Researcher: The target is the TNase-like domain-containing protein from Mycoplasmopsis gallinacea.
Target sequence: MQSTKLEKVKLLKVLDGDTVKIDLKDKTITVRLFAIDTPETLKLGINDEESFALYENAWGEVAKKEFMKLLKKHNNKDLFYLKISADKYHREVGILFFKENLDIKDSINYYLVANGLARVAYFSFDKWKSPFYLKNEEQRTFVKELLNGQSQAVNNKMGFWKAGLQNVFAKEWK
Starting binder sequence, our first reference: MWRAVRARFPSEEEYADFADRVLDDYFDGPDAPPIPPEAGPGSPALRRIFERFLLRKLRAYLRAQ

Co-folded model of the target and the binder:
């Protein structure tokens, strides 16, 4: 029943470690990966490098690179997309799974978190007015699993967890 | 600084490979710079250490071309 929400999609382009373009039913849409945040990449003519933390661009490039390598390892096969919400810019927010299942451990979202290439962010368990409020047990379960993966990445000093977060992300999230 | 470093590479892929190698060398490599205790997160000293290391790696990369 829950698997009926999954849409088979083609990944068209990785814009950033946490942002992609996909082909969904012959329409190109931009997707922000649910409940994760990767360090920012430099977009020439668009963003201002003075706003970056010291290591931020470098880790952002690594996150993007590892995402692209993972797609090659997946033989560029179609992915399975679950829409969670939309943000204030009308980008869809969701999860990209490698298999037709709802196990977030089989997702790009989880892979990036578990390898210290994304932090878990943009969620709230209890602030119902928050744009990031988790509306059901499925969403809460997804975030709890992401947080567990993050804890393991922190303990094992994966990726950017070798560095101070203040030097990886200019913007705090709590 | 990142804009200037990025400009030295013909593609984002090559830049990302370079950035990855720099981070590996900086945190885990045999030539990783010593980080003095007073060089805390966000400090000017830490910025100087990393930027000096980054530029040294860039120069070595460009000479190998």
């Amino acid at each position: 029943m829950q698997s009926t929400k999954l849409e088979k999609v083609k990944l068209l382009k990785v814009l950033d470690g946490d942002t992609v373009k996909i082909d969904l039913k012959d329409k190109t849409i931009t997707v922000r990966l649910f409940a994760i945040d990767t360090p920012e990449t430099l977009k020439l003519g668009i963003n201002d490098e003075e706003s970056f933390a010291l290591y931020e661009n470098a880790w952002g490039e690594v996150a993007k690179k590892e995402f692209m390598k993972l797609l090659k390892k997946h033989n560029n096969k179609d992915l399975f997309y679950l829409k969670i919400s939309a943000d204030k810019y009308h980008r869809e927010v969701g999860i990209l799974f490698f298999k037709e299942n709802l196990d977030i451990k089989d997702s790009i979202n989880y892979y990036l978190v578990a390898n210290g290439l994304a932090r878990v962010a943009y969620f709230s368990f209890d602030k119902w007015k928050s744009p990031f409020y988790l509306k059901n047990e499925e969403q809460r379960t997804f975030v709890k699993e992401l947080l567990n993966g993050q804890s393991q990445a922190v303990n094992n000093k994966m990726g950017f967890w070798k560095a101070g977060l203040q030097n990886v992300f200019a913007k705090e999230w709590k | 600084m990142w804009r200037a470093v990025r400009a030295r590479f013909p593609s984002e892929e090559e830049y990302a490979d370079f950035a990855d190698r720099v981070l590996d060398d900086y945190f885990d490599g045999p030539d990783a710079p010593p980080i003095p205790p007073e060089a805390g997160p966000g400090s000017p000293a830490l910025r100087r250490i990393f930027e000096r290391f980054l530029l040294r790696k860039l120069r070595a990369y460009l000479r190998a071309q």
Nobody has measured binding here; the structures and the outcomes alike are computed by a structure prediction model. The first step pairs Met1Gln with Asp20Asn, which removes a charge from helix 2. What happens?

Modeller: The pair is far inferior by the score, so the reference stays. In the reference, binder Asp20 packs against target Val62 and forms a salt bridge with Lys65, though it also sits near the like-charged Glu66. Asn is similar in size but uncharged, so losing the salt bridge may contribute. Met1 bonds to Glu49 through its backbone, which Gln also has. The variant has no reliable predicted pose, so its own contacts are unknown.

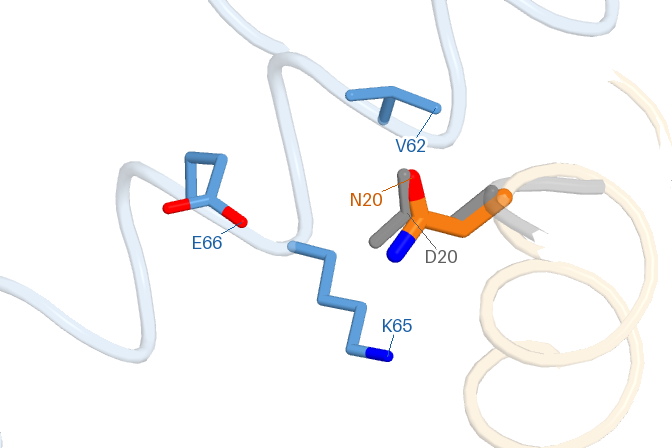
Asp20Asn beside target Val62, Lys65 and Glu66, with the old side chain gray, the new one orange and the target blue. Here and below, any dashes link polar atoms that lie close in one sampled model; the text counts only contacts that most of the models share.

Researcher: Next, Asp20Leu on helix 2 with Pro41Ala in a loop?

Modeller: Predicted affinity is about unchanged, and the reference is kept. Leu20 still packs on target Val62 but gives up the salt bridge with Lys65. It also no longer places a negative charge near Glu66, so loss and relief may roughly cancel. Ala41 keeps Pro41's contact with Gln166.

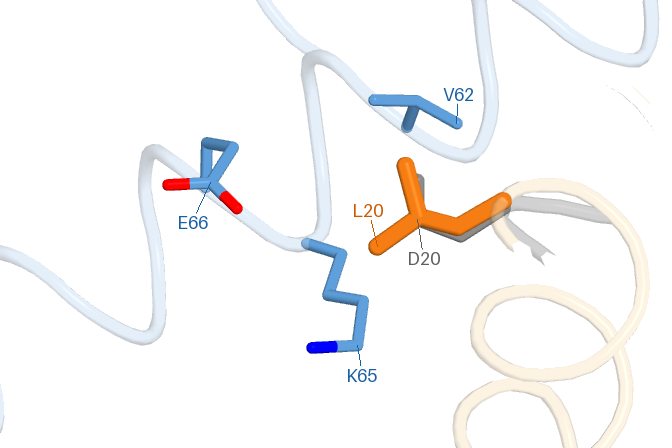
Asp20Leu beside target Val62, Lys65 and Glu66.

Researcher: Then Pro41Ile, with Phe50Met on helix 3?

Modeller: This step is predicted to destabilize the complex strongly; the reference stands. Phe50 lies against target Leu54 and Tyr55, and Met gives up the aromatic ring there, a plausible part of the loss. Pro41 touches Gln166, and the bulkier Ile may matter too. Without a dependable pose, the two can't be separated.

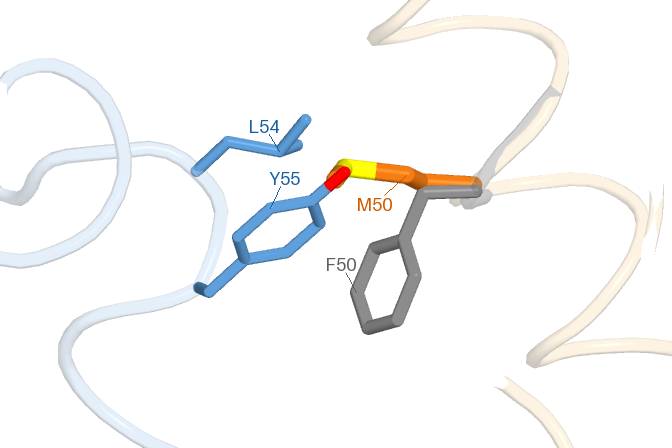
Phe50Met laid onto the earlier design's pose, near target Leu54 and Tyr55.

Researcher: What about Phe27Trp on helix 2 and Leu46His on helix 3?

Modeller: Together they are inferior by the score, and neither is carried forward. Phe27 packs on target Tyr55, Lys162 and Ala163, while Leu46 covers Leu54. Trp is larger than Phe, and His is more polar than Leu, so either could fit its surroundings less well. The new pose is too uncertain to say which matters.

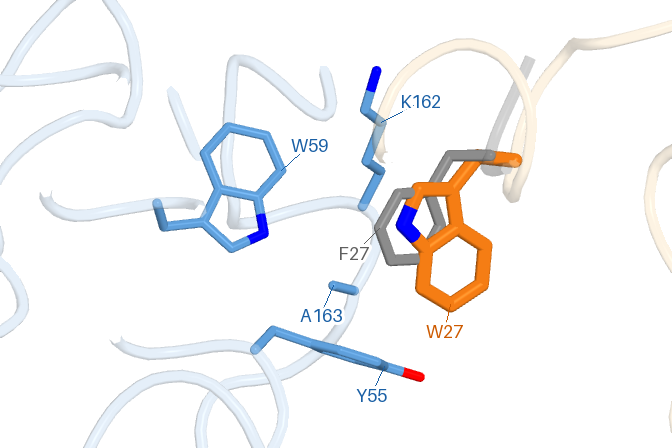
Phe27Trp near target Tyr55, Trp59, Lys162 and Ala163.

Researcher: Phe27Trp again, now with Leu23Ala one helical turn earlier?

Modeller: That is expected to hurt a great deal, so the reference doesn't change. Leu23 packs on target Ala58 and Trp59, and Ala offers much less greasy surface. The small side chain probably costs contact, but Phe27Trp is present as well, and the pose is again unreliable.

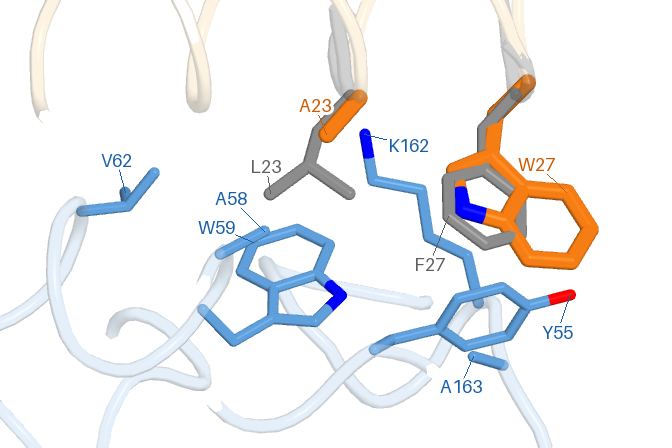
Phe27Trp and Leu23Ala laid onto the earlier design's pose, near target Tyr55, Ala58, Trp59 and Ala163.

Researcher: Glu12Lys reverses a charge on helix 2, and Tyr26Val trims an aromatic. How does that step fare?

Modeller: Predicted affinity decreases, and both mutations are dropped. Glu12 makes a salt bridge with target Lys64, despite having Glu61 close by; Lys12 would set like charges against Lys64. Tyr26 packs on Tyr55 and hydrogen-bonds to it, which Val's side chain cannot do. Either loss could contribute, but no confident model shows the new contacts.

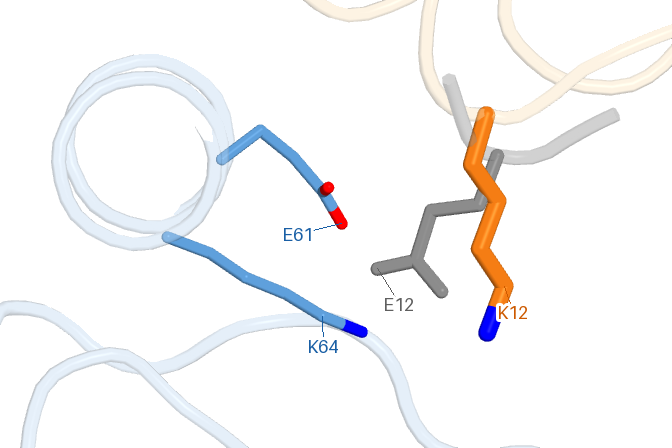
Glu12Lys near target Glu61 and Lys64.

Researcher: Now Trp2Tyr on helix 1 with Asp28Ser on helix 2?

Modeller: The pair is far inferior by the score, leaving the reference in place. Trp2 packs on target Asn57 and Ala58, and its backbone bonds to Glu49. Asp28 has a salt bridge with Lys162 that uncharged Ser cannot form, a likely cost. The pose is unclear, so Trp2Tyr can't be judged from this pairing.

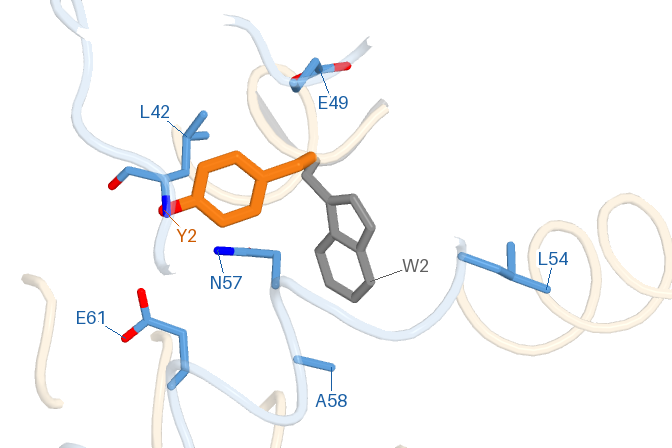
Trp2Tyr laid onto the earlier design's pose, near target Glu49, Leu54, Asn57 and Ala58.

Researcher: And Pro37Ala in a loop plus Ala45Leu on helix 3?

Modeller: This step is superior by the score, and both mutations enter the reference. Neither position has a steady target contact before or after, so the interface doesn't explain the gain. Leu45 might improve packing within the binder, but that is only a guess.

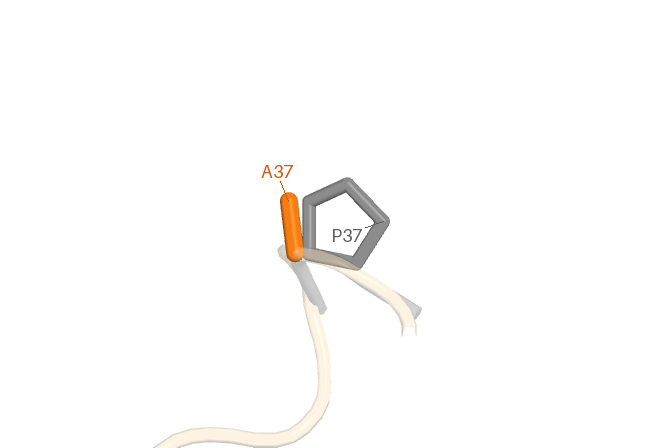
Pro37Ala, with no target residue close enough to be drawn.

Researcher: On that new reference, Asp20Glu keeps the charge and Phe50Leu keeps a greasy side chain. Result?

Modeller: The combination is predicted to destabilize the complex, so it is set aside. Yet the listed contacts survive: Glu20 still meets target Val62, Lys65 and Glu66, and Leu50 still packs on Leu54 and Tyr55. Contacts alone don't explain the drop; the lost aromatic ring at 50 is one possibility.

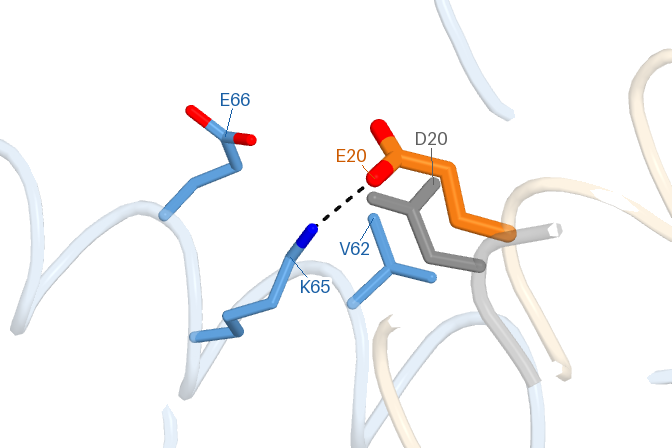
Asp20Glu near target Val62, Lys65 and Glu66.

Researcher: Ala32Asp in a loop, with Leu46Gln on helix 3?

Modeller: Predicted affinity falls sharply, and the reference remains. Gln46 trades Leu46's packing on target Leu54 for a hydrogen bond to Asn167, perhaps a poor exchange beside a greasy residue. Elsewhere, Arg3 gains packing on Leu44, but Tyr26 loses its hydrogen bond to Tyr55. Position 32 touches nothing steadily, so any effect of its new charge is unexplained.

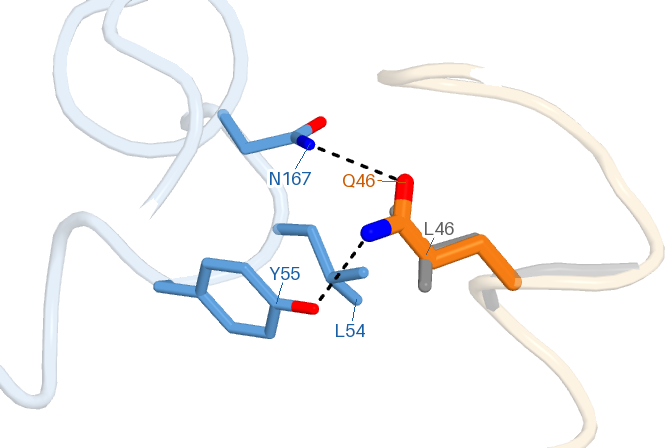
Leu46Gln near target Leu54, Tyr55 and Asn167.

Researcher: Trp2Tyr returns, this time with Ala19Leu on helix 2. Does the partner matter?

Modeller: This pair is far superior by the score and becomes part of the reference. Tyr2 keeps the backbone bond to target Glu49 and the packing on Asn57 and Ala58, while its side chain adds a hydrogen bond to the backbone of Leu54. Leu19 extends Ala19's contact with Ala58 to Glu61. Arg6 now packs on Leu42, and Asp28 on Lys162. The added contacts plausibly help, but the two mutations' shares are unknown.

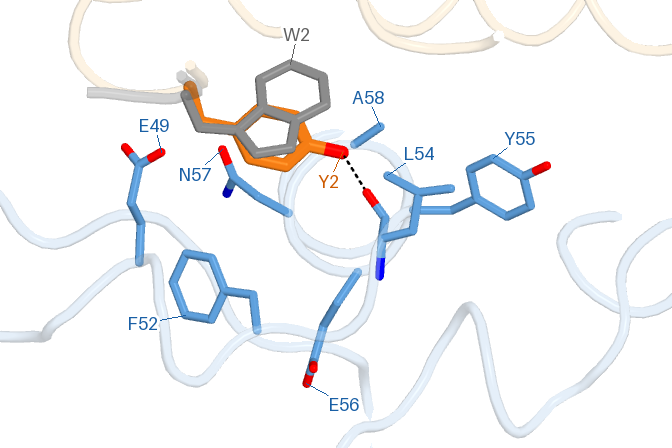
Trp2Tyr near target Glu49, Leu54, Asn57 and Ala58.

Researcher: Asp20Tyr and Tyr26Glu, both on helix 2?

Modeller: Together they are expected to hurt badly, and the reference is unchanged. Tyr20 keeps target Val62 but loses the salt bridge with Lys65. Glu26 still packs on and hydrogen-bonds to Tyr55, though it replaces an aromatic ring with a charge, which may suit that neighbor less. Asp28's packing on Lys162 also disappears.

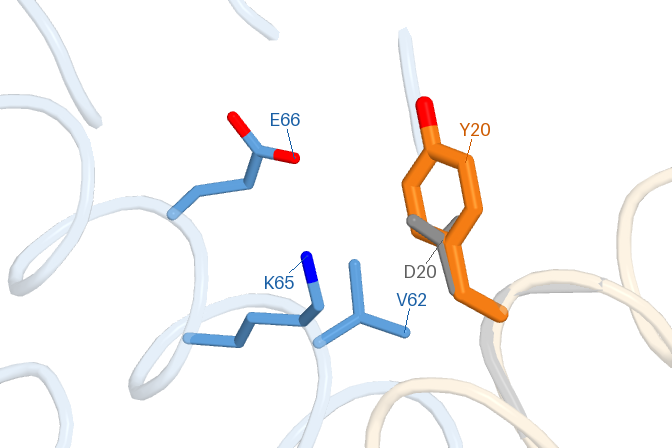
Asp20Tyr near target Val62, Lys65 and Glu66.

Researcher: Tyr15His with Leu23Ala?

Modeller: The step is far inferior by the score; neither mutation is kept. Tyr15 hydrogen-bonds to target Asn57 and packs on Glu61, while Leu23 covers Ala58 and Trp59. Shrinking Leu23 likely sacrifices greasy contact, as it may have beside Phe27Trp, but His15 could also be responsible. No trustworthy pose settles it.

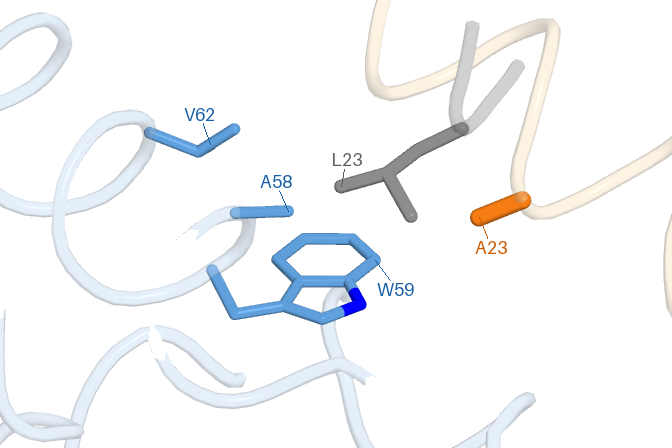
Leu23Ala near target Ala58, Trp59 and Val62.

Researcher: Suppose Tyr2Trp restores the original residue while Leu23Ile changes only the side chain's shape?

Modeller: Predicted affinity decreases, so Tyr2 and Leu23 stay. Trp2 retains the backbone bond to target Glu49 but loses the side-chain bond to Leu54's backbone and the packing on Ala58. Ile23 keeps Ala58 and Trp59 and even adds Val62. Arg6 leaves Leu42, and Glu12 loses packing on Glu61 and Lys64. The lost polar bond at position 2 may contribute, though Ile23 isn't cleared.

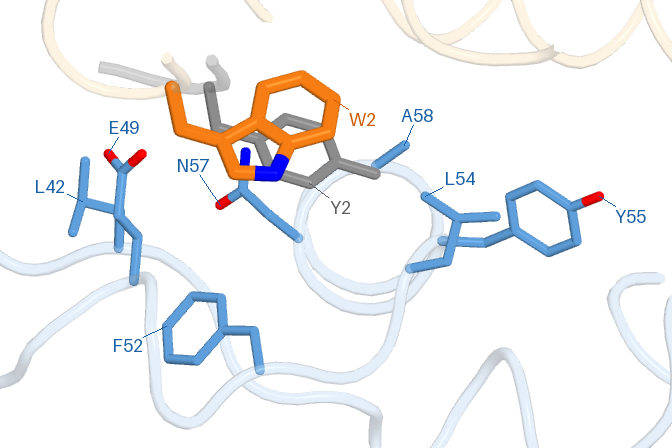
Tyr2Trp near target Glu49, Leu54, Asn57 and Ala58.

Researcher: Tyr26Phe and Phe27Tyr effectively move one hydroxyl to the next residue. What then?

Modeller: The swap is predicted to destabilize the complex strongly, and the reference holds. Phe26 still packs on target Tyr55 but cannot make the side-chain hydrogen bond. Tyr27 keeps only Ala163, losing Tyr55, Trp59 and Lys162; Asp28 stops packing on Lys162 as well. The added polarity at 27 may be unwelcome among these contacts.

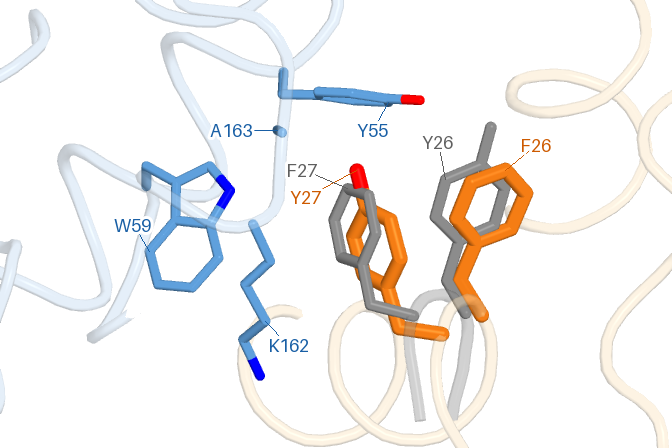
Phe27Tyr and Tyr26Phe near target Tyr55, Trp59, Lys162 and Ala163.

Researcher: Arg3Ser on helix 1, with Leu23Glu on helix 2?

Modeller: Far inferior by the score, so both are rejected. Glu23 would put a charge where Leu packs on target Ala58 and Trp59, a probable penalty. Arg3 bonds to Glu49 through its backbone, which Ser also possesses, but the uncertain pose doesn't show whether that bond survives.

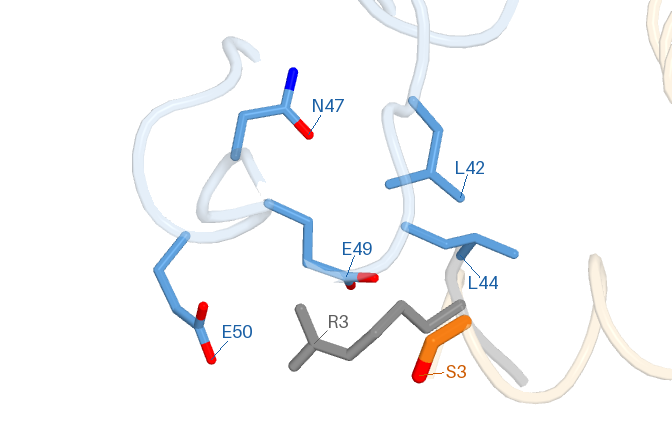
Arg3Ser laid onto the earlier design's pose, near target Leu42, Leu44 and Glu49.

Researcher: And Arg3Tyr with Tyr15Phe?

Modeller: Predicted affinity drops greatly, and the reference is retained. Tyr3 gains packing on target Leu42 and Leu44 but loses the backbone bond to Glu49. Phe15 still packs on Glu61 but, lacking a hydroxyl, loses the hydrogen bond to Asn57. Tyr2 gains packing on Glu49, while Arg6 leaves Leu42 and Glu12 stops packing on Lys64. The lost polar bonds may outweigh the new greasy contact.

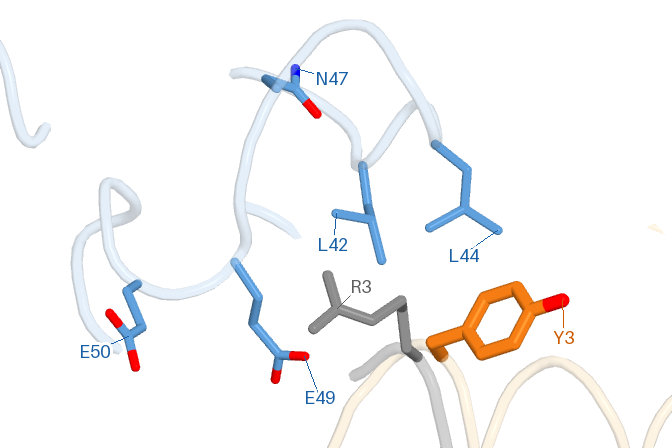
Arg3Tyr near target Leu42, Leu44 and Glu49.

Researcher: Which design is best overall?

Modeller: The reference carrying Pro37Ala, Ala45Leu, Trp2Tyr and Ala19Leu. It is far superior to the start by the score, with a confident predicted interface.
Final binder sequence: MYRAVRARFPSEEEYADFLDRVLDDYFDGPDAPPIPAEAGPGSPLLRRIFERFLLRKLRAYLRAQ

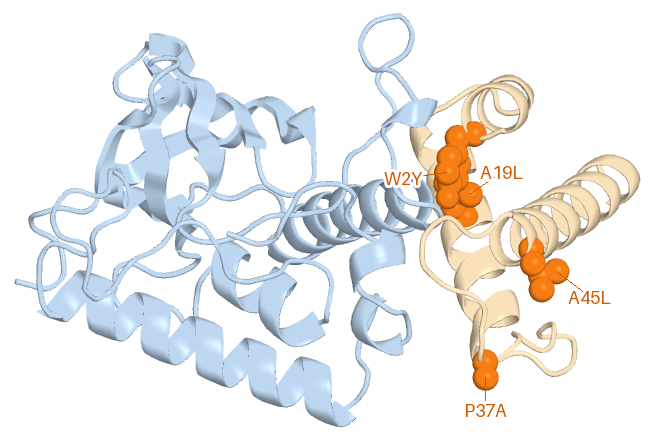
The whole final complex, with the target pale blue, the binder pale orange and the side chains that differ from the start as orange spheres.

Researcher: So what does this target want from a binder?

Modeller: The predictions favor a greasy, partly aromatic face on helix 2. Leu23 suits target Ala58 and Trp59; Ala, Ile and Glu all appear in losing pairs. Phe27 sits against Tyr55, Trp59, Lys162 and Ala163, and neither Trp nor Tyr does well there. On helix 3, Leu46 and Phe50 cover Leu54, with Phe50 also reaching Tyr55; avoid polar replacements at 46 and non-aromatic ones at 50.

Polar groups matter around that face. Tyr15 and Tyr26 combine packing with hydrogen bonds to Asn57 and Tyr55. Glu12, Asp17 and Asp28 pair with Lys64, Lys65 and Lys162, so keep negative charge there, although Asp17 is never tested. Asp20 is less clear-cut: Leu does about as well, while Asn, Glu and Tyr sit in losing pairs.

On helix 1, Tyr2 looks favorable beside Leu19, and Arg3 is best left alone. Since every step changes two residues, these are leanings about positions, not isolated effects.